# Design review: a minibinder for a Buchnera BolA/IbaG protein

The target was a BolA/IbaG family iron-sulfur metabolism protein from Buchnera aphidicola. Its binding site combined a helical surface, the edge of a β-sheet and the loop leading into that edge.

Target sequence: MNIDTLKLHLQKHVQLKELYLTGDKNYIHIIAVGEIFNHLTNLERQKIIYQPLTCYIIKKKIHAITIDTFTPEEWYKSKKNKKNDTTNI

Starting minibinder, 94 residues: MKEEIKKLSKDTLKAIVSDDNGNVLAEKEFKVSYLGDIKAEELEKMEIKPLEVEFAPEYGVVAFPFEVIDKNGKKVKSVVLPIFESDNVSFKFQ

Co-folded model of the target and the binder:
């Protein structure tokens, strides 16, 4: 499975501000950031991400997909809470 | 339609989709490790909340979404588990 191909496919079908994919052929972790998620339930947010991927899921027999969706505001707050390190690299 | 996830052991779960009569339409055993970095011990203190499944019979798959909720009611993970026809002897194409 080529992760970059899956990322490009998803970007083509869903208007996202940021998209991060990691994983292997058995399971994939998706972090999607976009205004499209405003005012949507978690189920609606998940469907937006996995529905375009159905053909890839079947063809590659992916075992599981973890989907974390954020509005840009939610993502900013999530990054702020995780970044307590004052070290500059 | 009824969606549920049962704990079979400390590291194995089972997703089950049933109709209103109790007939199993799709099911799949899966490892806790499919949830990423959640340990089996941590998962025992959490709620697994199934969401509405989506049937894609033209592809021979059921998409089984669920959430993992911590003891404080916070969603810590959202997962889509595909259940393929090959995973389930009772699953039928329409």
């Amino acid at each position: 499975m080529n992760i970059d191909t899956l990322k490009l496919h998803l970007q083509k079908h869903v208007q996202l501000k940021e998209l991060y994919l990691t994983g292997d052929k058995n399971y994939i972790h998706i972090i999607a950031v976009g205004e499209i998620f405003n005012h949507l339930t978690n189920l609606e947010r998940q469907k937006i991400i996995y529905q375009p991927l159905t053909c890839y899921i079947i063809k590659k027999k992916i075992h599981a997909i973890t989907i974390d969706t954020f509005t840009p505001e939610e993502w900013y707050k999530s990054k702020k809470n995780k970044k307590n390190d004052t070290t500059n690299i | 339609m009824k969606e549920e996830i049962k704990k079979l052991s400390k590291d194995t779960l089972k997703a089950i989709v049933s109709d209103d009569n109790g007939n199993v339409l799709a099911e799949k055993e899966f490892k806790v490790s499919y949830l990423g970095d959640i340990k089996a011990e941590e998962l025992e203190k959490m709620e697994i909340k199934p969401l509405e499944v989506e049937f894609a019979p033209e592809y021979g798959v059921v998409a089984f979404p669920f959430e993992v909720i911590d003891k404080n009611g916070k969603k810590v993970k959202s997962v889509v588990l595909p259940i393929f026809e090959s995973d389930n002897v009772s699953f039928k194409f329409q």

The target's helical surface ran from N42 and L43 past Y50 to I57 and I58, and its edge strand ran from A64 to D68. In the starting design, binder S78 and V80 made backbone hydrogen bonds with target I67 and I65, while neighbouring binder strands and loops covered the helices.

All structures and changes in binding described here were computed predictions, not experimental observations. Each trial mutated the best design so far, called the parent, and was compared with it.

## The pairing strand and its flanking loops

Trial 1 made V79F in the binder strand that paired with the target. The valine had only grazed target Q46, A64, I65 and T66. The mutation was predicted to weaken binding and was dropped. The mutant could not be placed reliably on the target, so its contacts were unknown, but a phenyl ring may have been too bulky this close to the paired backbones.

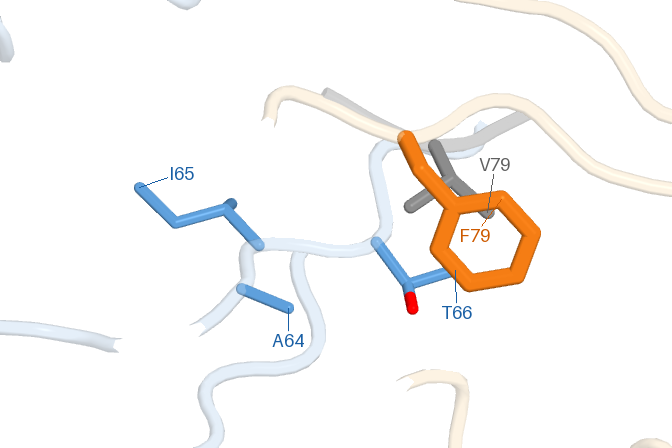
Binder V79F near target A64, I65 and T66, with the old side chain in gray, the new one in orange and target residues in blue. Throughout, dashed lines are the polar contacts of just the one model drawn; only those that persist from model to model count as bonds in the text.

Trial 2 combined E52T with F84L. Binder E52, in a loop, had lightly touched target L43 and K47, while F84, at the end of the pairing strand, had rested against target I57, I58 and K61. This design was expected to be a weaker binder, and the parent stayed. Its modelled position was uncertain. Leucine may have covered the isoleucines less fully than the ring had, although neither mutation was tested alone.

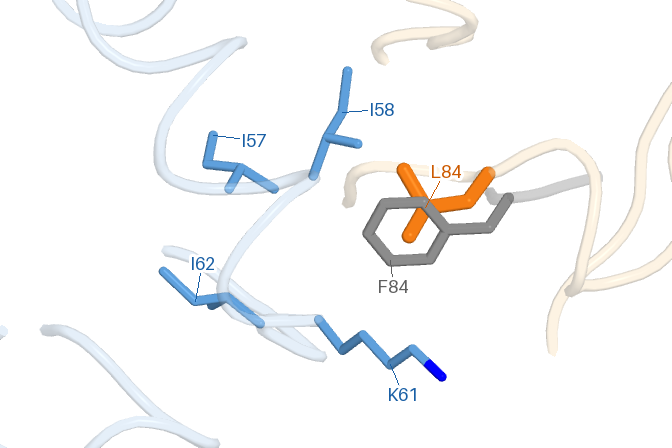
Binder F84L with target I57, I58, K61 and I62.

In trial 3, K75V replaced a binder loop lysine that had lain against target N42 and hydrogen-bonded to it. Predicted binding was essentially unchanged, and the lysine was kept. Valine lost the hydrogen bond and only brushed N42, suggesting that this bond was worth little, as is common where water competes for polar groups.

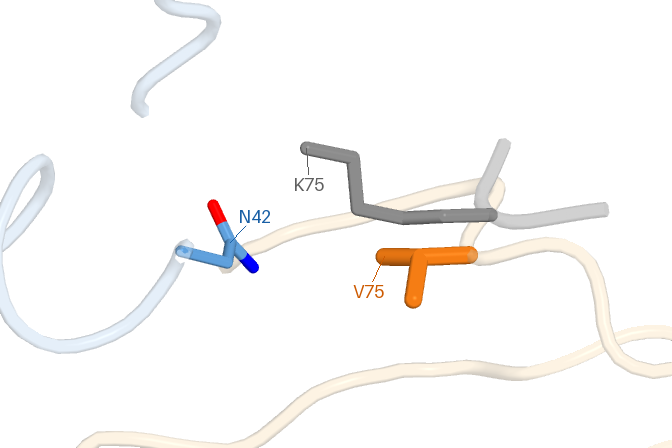
Binder K75V beside target N42.

Trial 4 paired Y34W with A56Q. Binder Y34, in a loop, had hydrogen-bonded to target H63 and contacted both H63 and A64; A56, on a binder strand, had made no lasting contact. The pair was predicted to strengthen binding greatly, and this design became the parent. W34 still leaned on H63, but now also lay against target Y27 and hydrogen-bonded to it, while Q56 just reached target T54. The larger indole, with its NH donor, plausibly suited this aromatic patch, but the gain could not be assigned to either mutation alone.

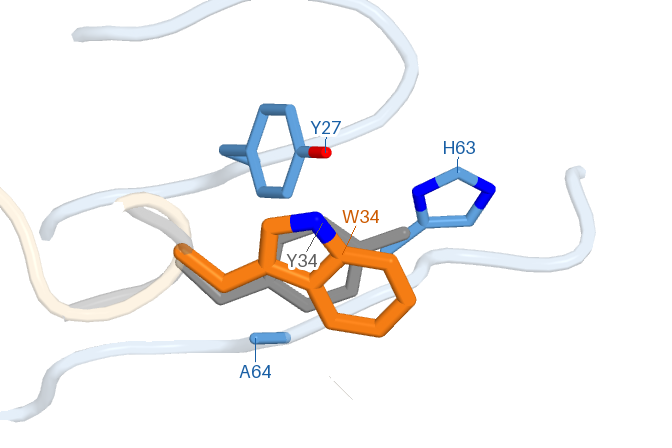
Binder Y34W with target Y27, H63 and A64.

## Where the sheet met the helices

Trial 5 introduced V61Y and V80R. Binder V61 had contacted target I58, and V80 had sat against target Y50 while pairing with the I65 backbone. The result was expected to be a much weaker binder and was discarded. No dependable complex emerged. Both mutations put large, more polar groups in place of compact hydrophobic ones, so crowding or burial of the arginine's charge could have been responsible.

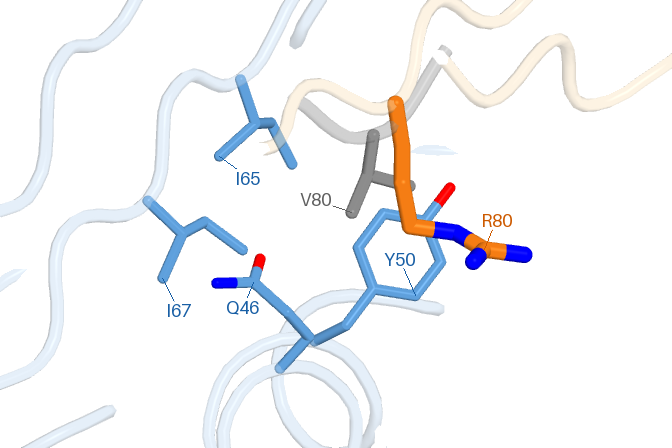
Binder V80R among target Q46, Y50, I65 and I67.

Trial 6 made S78E and V89K. Binder S78 had nestled against target Q46 while pairing with the I67 backbone, whereas loop residue V89 had no regular partner on the target. Together they were predicted to weaken binding sharply, and neither was retained. The binding geometry was unresolved. Position 78 seemed the likelier cause because it lay in the interface, though this trial could not separate the two.

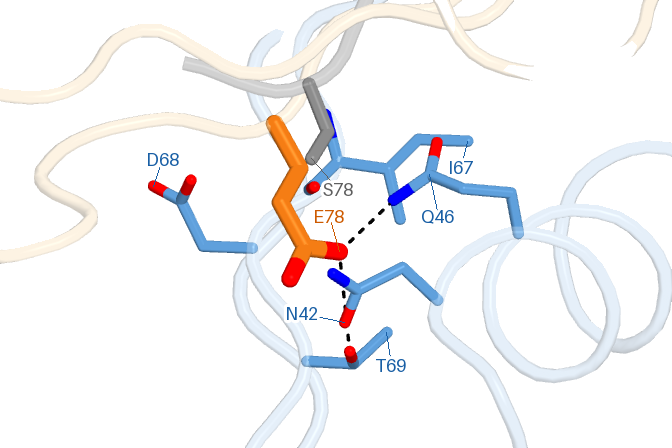
Binder S78E with target N42, Q46, I67, D68 and T69.

Trial 7 made S78E alone, replacing the same serine beside target Q46 and I67. This too was expected to be a much weaker binder and was dropped, so a large loss did not require V89K. E78 kept the backbone pairing and the contact with Q46, and even added a hydrogen bond to Q46. These contacts did not explain the loss. One possibility was that fitting and desolvating a long, charged side chain cost more than the new bond returned.

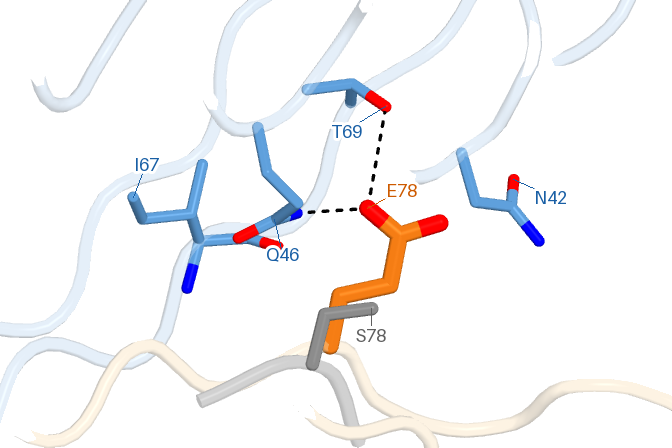
Binder S78E with target N42, Q46, I67 and T69.

In trial 8, L51Y changed a binder loop leucine that had packed against target L43. Binding was predicted to weaken, and the leucine remained. The tyrosine made no sustained contact with the target. Its rigid ring probably could not reproduce the fit between the two leucines, leaving a hydrophobic contact unreplaced.

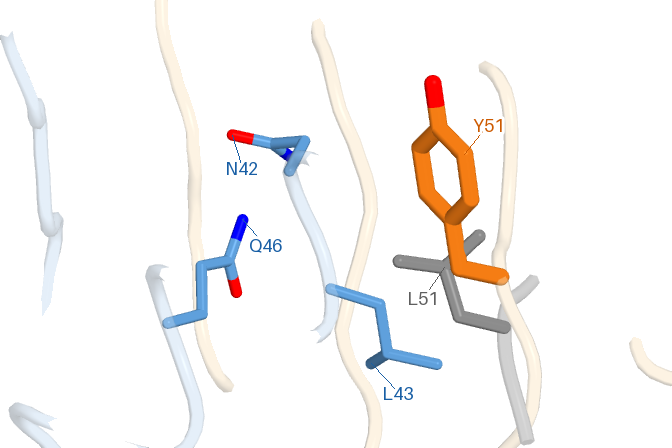
Binder L51Y near target N42, L43 and Q46.

## Along the target's edge strand

Trial 9 repeated V79F, now in the parent carrying W34 and Q56. The binder valine had again made only glancing contact with target Q46 and A64 through T66. This time the mutation was predicted to weaken binding greatly, and it was rejected. There was no trustworthy arrangement to inspect, but losses in both parents suggested that light contact did not mean spare room. Valine's preference for β-strands may also have mattered.

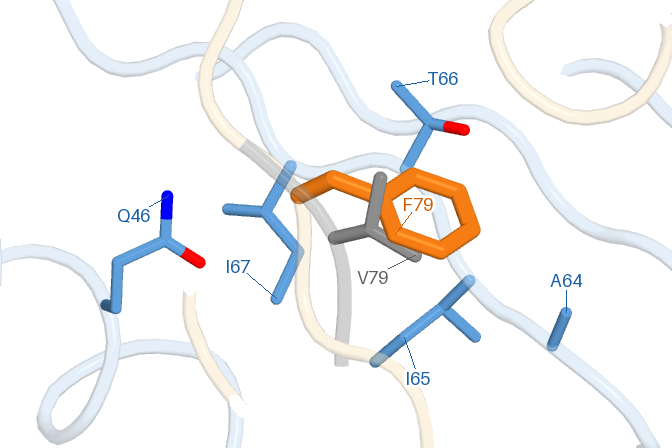
Binder V79F with target Q46, A64, I65, T66 and I67.

Trial 10 made L81Q on the same binder strand, where leucine had scarcely touched target H63. The mutant was expected to be a weaker binder and was set aside. Q81 gained a hydrogen bond to the H63 backbone, so the contacts offered no obvious cause. The leucine may have supported the binder's own hydrophobic packing in a way that a polar amide could not.

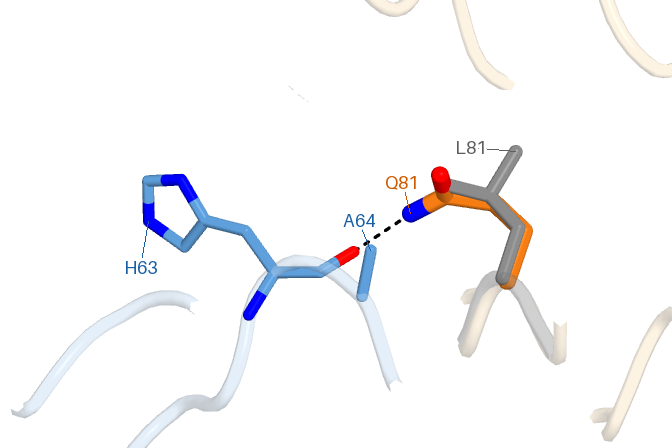
Binder L81Q beside target H63 and A64.

Trial 11, V80A, shortened the binder valine that had met target Y50 and paired with I65. It was predicted to weaken binding, so valine was retained. Alanine preserved both the backbone hydrogen bond and contact with Y50. With the partners unchanged, the likely cost was that a lone methyl group filled the space between strand and helix less completely.

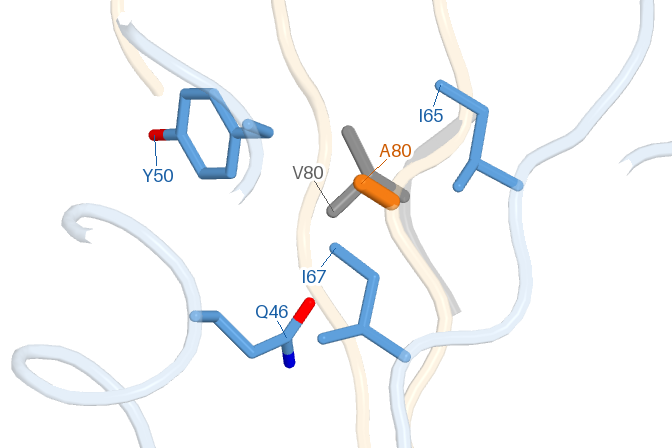
Binder V80A among target Q46, Y50, I65 and I67.

## The helical face and the adjoining sheet

Trial 12 combined Q56S and V61A. Binder Q56 had skimmed target T54, and V61 had rested on target I58. The double mutant was expected to be a weaker binder and was not carried forward. Both smaller residues kept those partners, while binder E54 gained packing against target Q51, and binder K77 against target T66. Thinner hydrophobic cover over I58 was a plausible cause, but a contribution from Q56S could not be excluded.

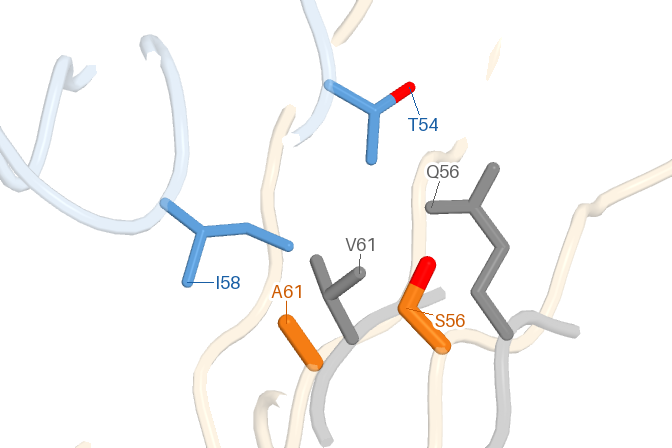
Binder V61A and Q56S with target T54 and I58.

Trial 13 joined W34D to S78E. Binder W34 had lain against target Y27 and H63, with a hydrogen bond to Y27, and S78 had contacted target Q46 and paired with I67. A large weakening of binding was predicted, leaving the parent in place. The complex could not be modelled with confidence. Aspartate would have removed a broad aromatic surface, but S78E alone had already produced a large loss, so the effect of W34D remained unknown.

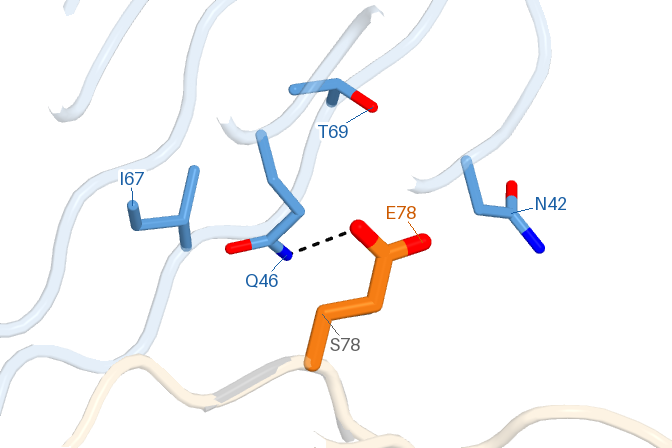
Binder S78E near target N42, Q46, I67 and T69.

Trial 14 made S33K and E54D. Binder S33, in a loop, had no persistent target contact, while E54 had hydrogen-bonded to target Y50 and Q51. The mutations were predicted to weaken binding and were dropped. D54 bonded to and packed against Y50 but lost Q51, and K33 grazed target Y27.

Elsewhere, binder K28 gained a hydrogen bond to the target H63 backbone and binder F84 reached target K60, but binder W34, Y59 and V61 lost their packing against target H63, T54 and I58, respectively. The shorter acid may have shifted the binder across the helix, or the lysine may have disturbed the W34 loop.

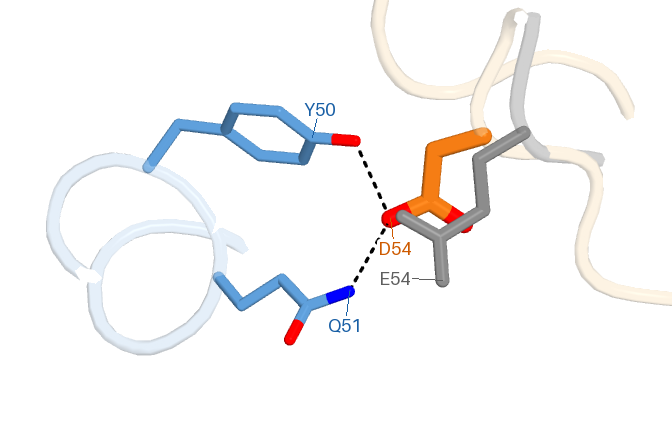
Binder E54D with target Y50 and Q51.

In trial 15, V80E placed an acid where the binder valine had contacted target Y50 and paired with I65. The design was expected to be a far weaker binder and was rejected. No reliable binding mode was found, but burying a carboxylate near Y50 and the strand's isoleucines would probably have been costly. Together with the alanine and arginine variants, this pointed to a preference for a nonpolar side chain of about valine's size.

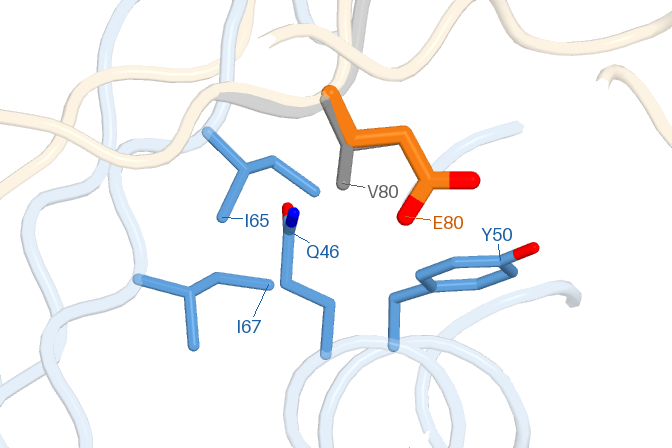
Binder V80E, laid onto the parent's pose, with target Q46, Y50, I65 and I67.

Trial 16 made A63Q on a binder strand facing the helices, where alanine had packed against target Y50. The mutation was predicted to strengthen binding greatly and was kept. Q63 still packed against Y50, with no new hydrogen bond to the target, and binder P82 lost its contact with target H63. The contacts therefore left the gain unexplained, although the longer side chain may have covered the tyrosine ring more fully.

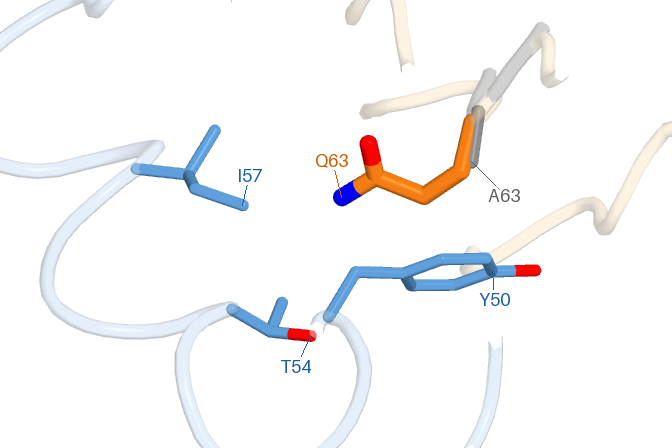
Binder A63Q with target Y50, T54 and I57.

## The interface as a whole

The best design carried Y34W, A56Q and A63Q. It was expected to be a much stronger binder than the starting design, and its interface was modelled with confidence.

Final sequence: MKEEIKKLSKDTLKAIVSDDNGNVLAEKEFKVSWLGDIKAEELEKMEIKPLEVEFQPEYGVVQFPFEVIDKNGKKVKSVVLPIFESDNVSFKFQ

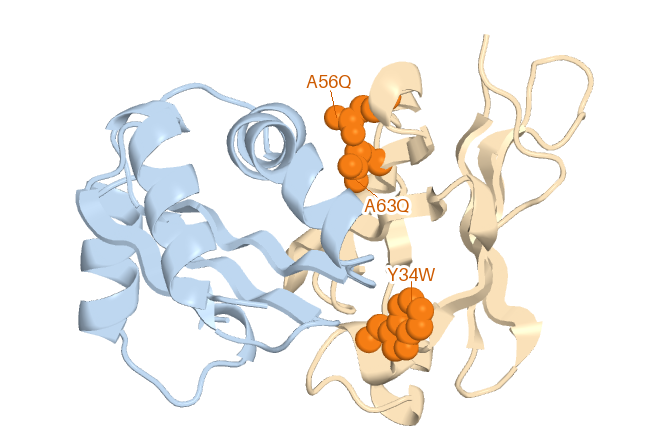
The whole final complex, with the target in pale blue, the binder in pale orange and side chains that differ from the start as orange spheres.

The predictions favored a binder strand paired with target I65 and I67 and carrying compact side chains: serine at 78 and valines at 79 and 80, followed by a hydrophobic leucine at 81. Over the helices, the favored design had nonpolar cover, with binder L51 and P65 on target L43, and binder Y59, V61, P82 and F84 around target I57 and I58.

Longer polar side chains suited the middle of the helical face. Binder Q63 against target Y50 was the only gain traced to a single mutation, and nearby binder E54 hydrogen-bonded to target Y50 and Q51. A large aromatic at binder 34, spanning target Y27 and H63, was favored jointly with binder Q56, which hydrogen-bonded to target T54 in the final complex. At the margins, binder E67 and K75 bonded to target N42 and binder S86 to target K61, though the K75 bond appeared dispensable.

The predictions disfavored glutamate at binder 78 or 80, a bulky ring at 79 or 51, and alanine at 80. Resizing V61, trimming F84 and shortening E54 were also suspect, but were tried only alongside other mutations. An added hydrogen bond was a poor guide on its own: S78E and L81Q each gained one, and both were predicted to weaken binding.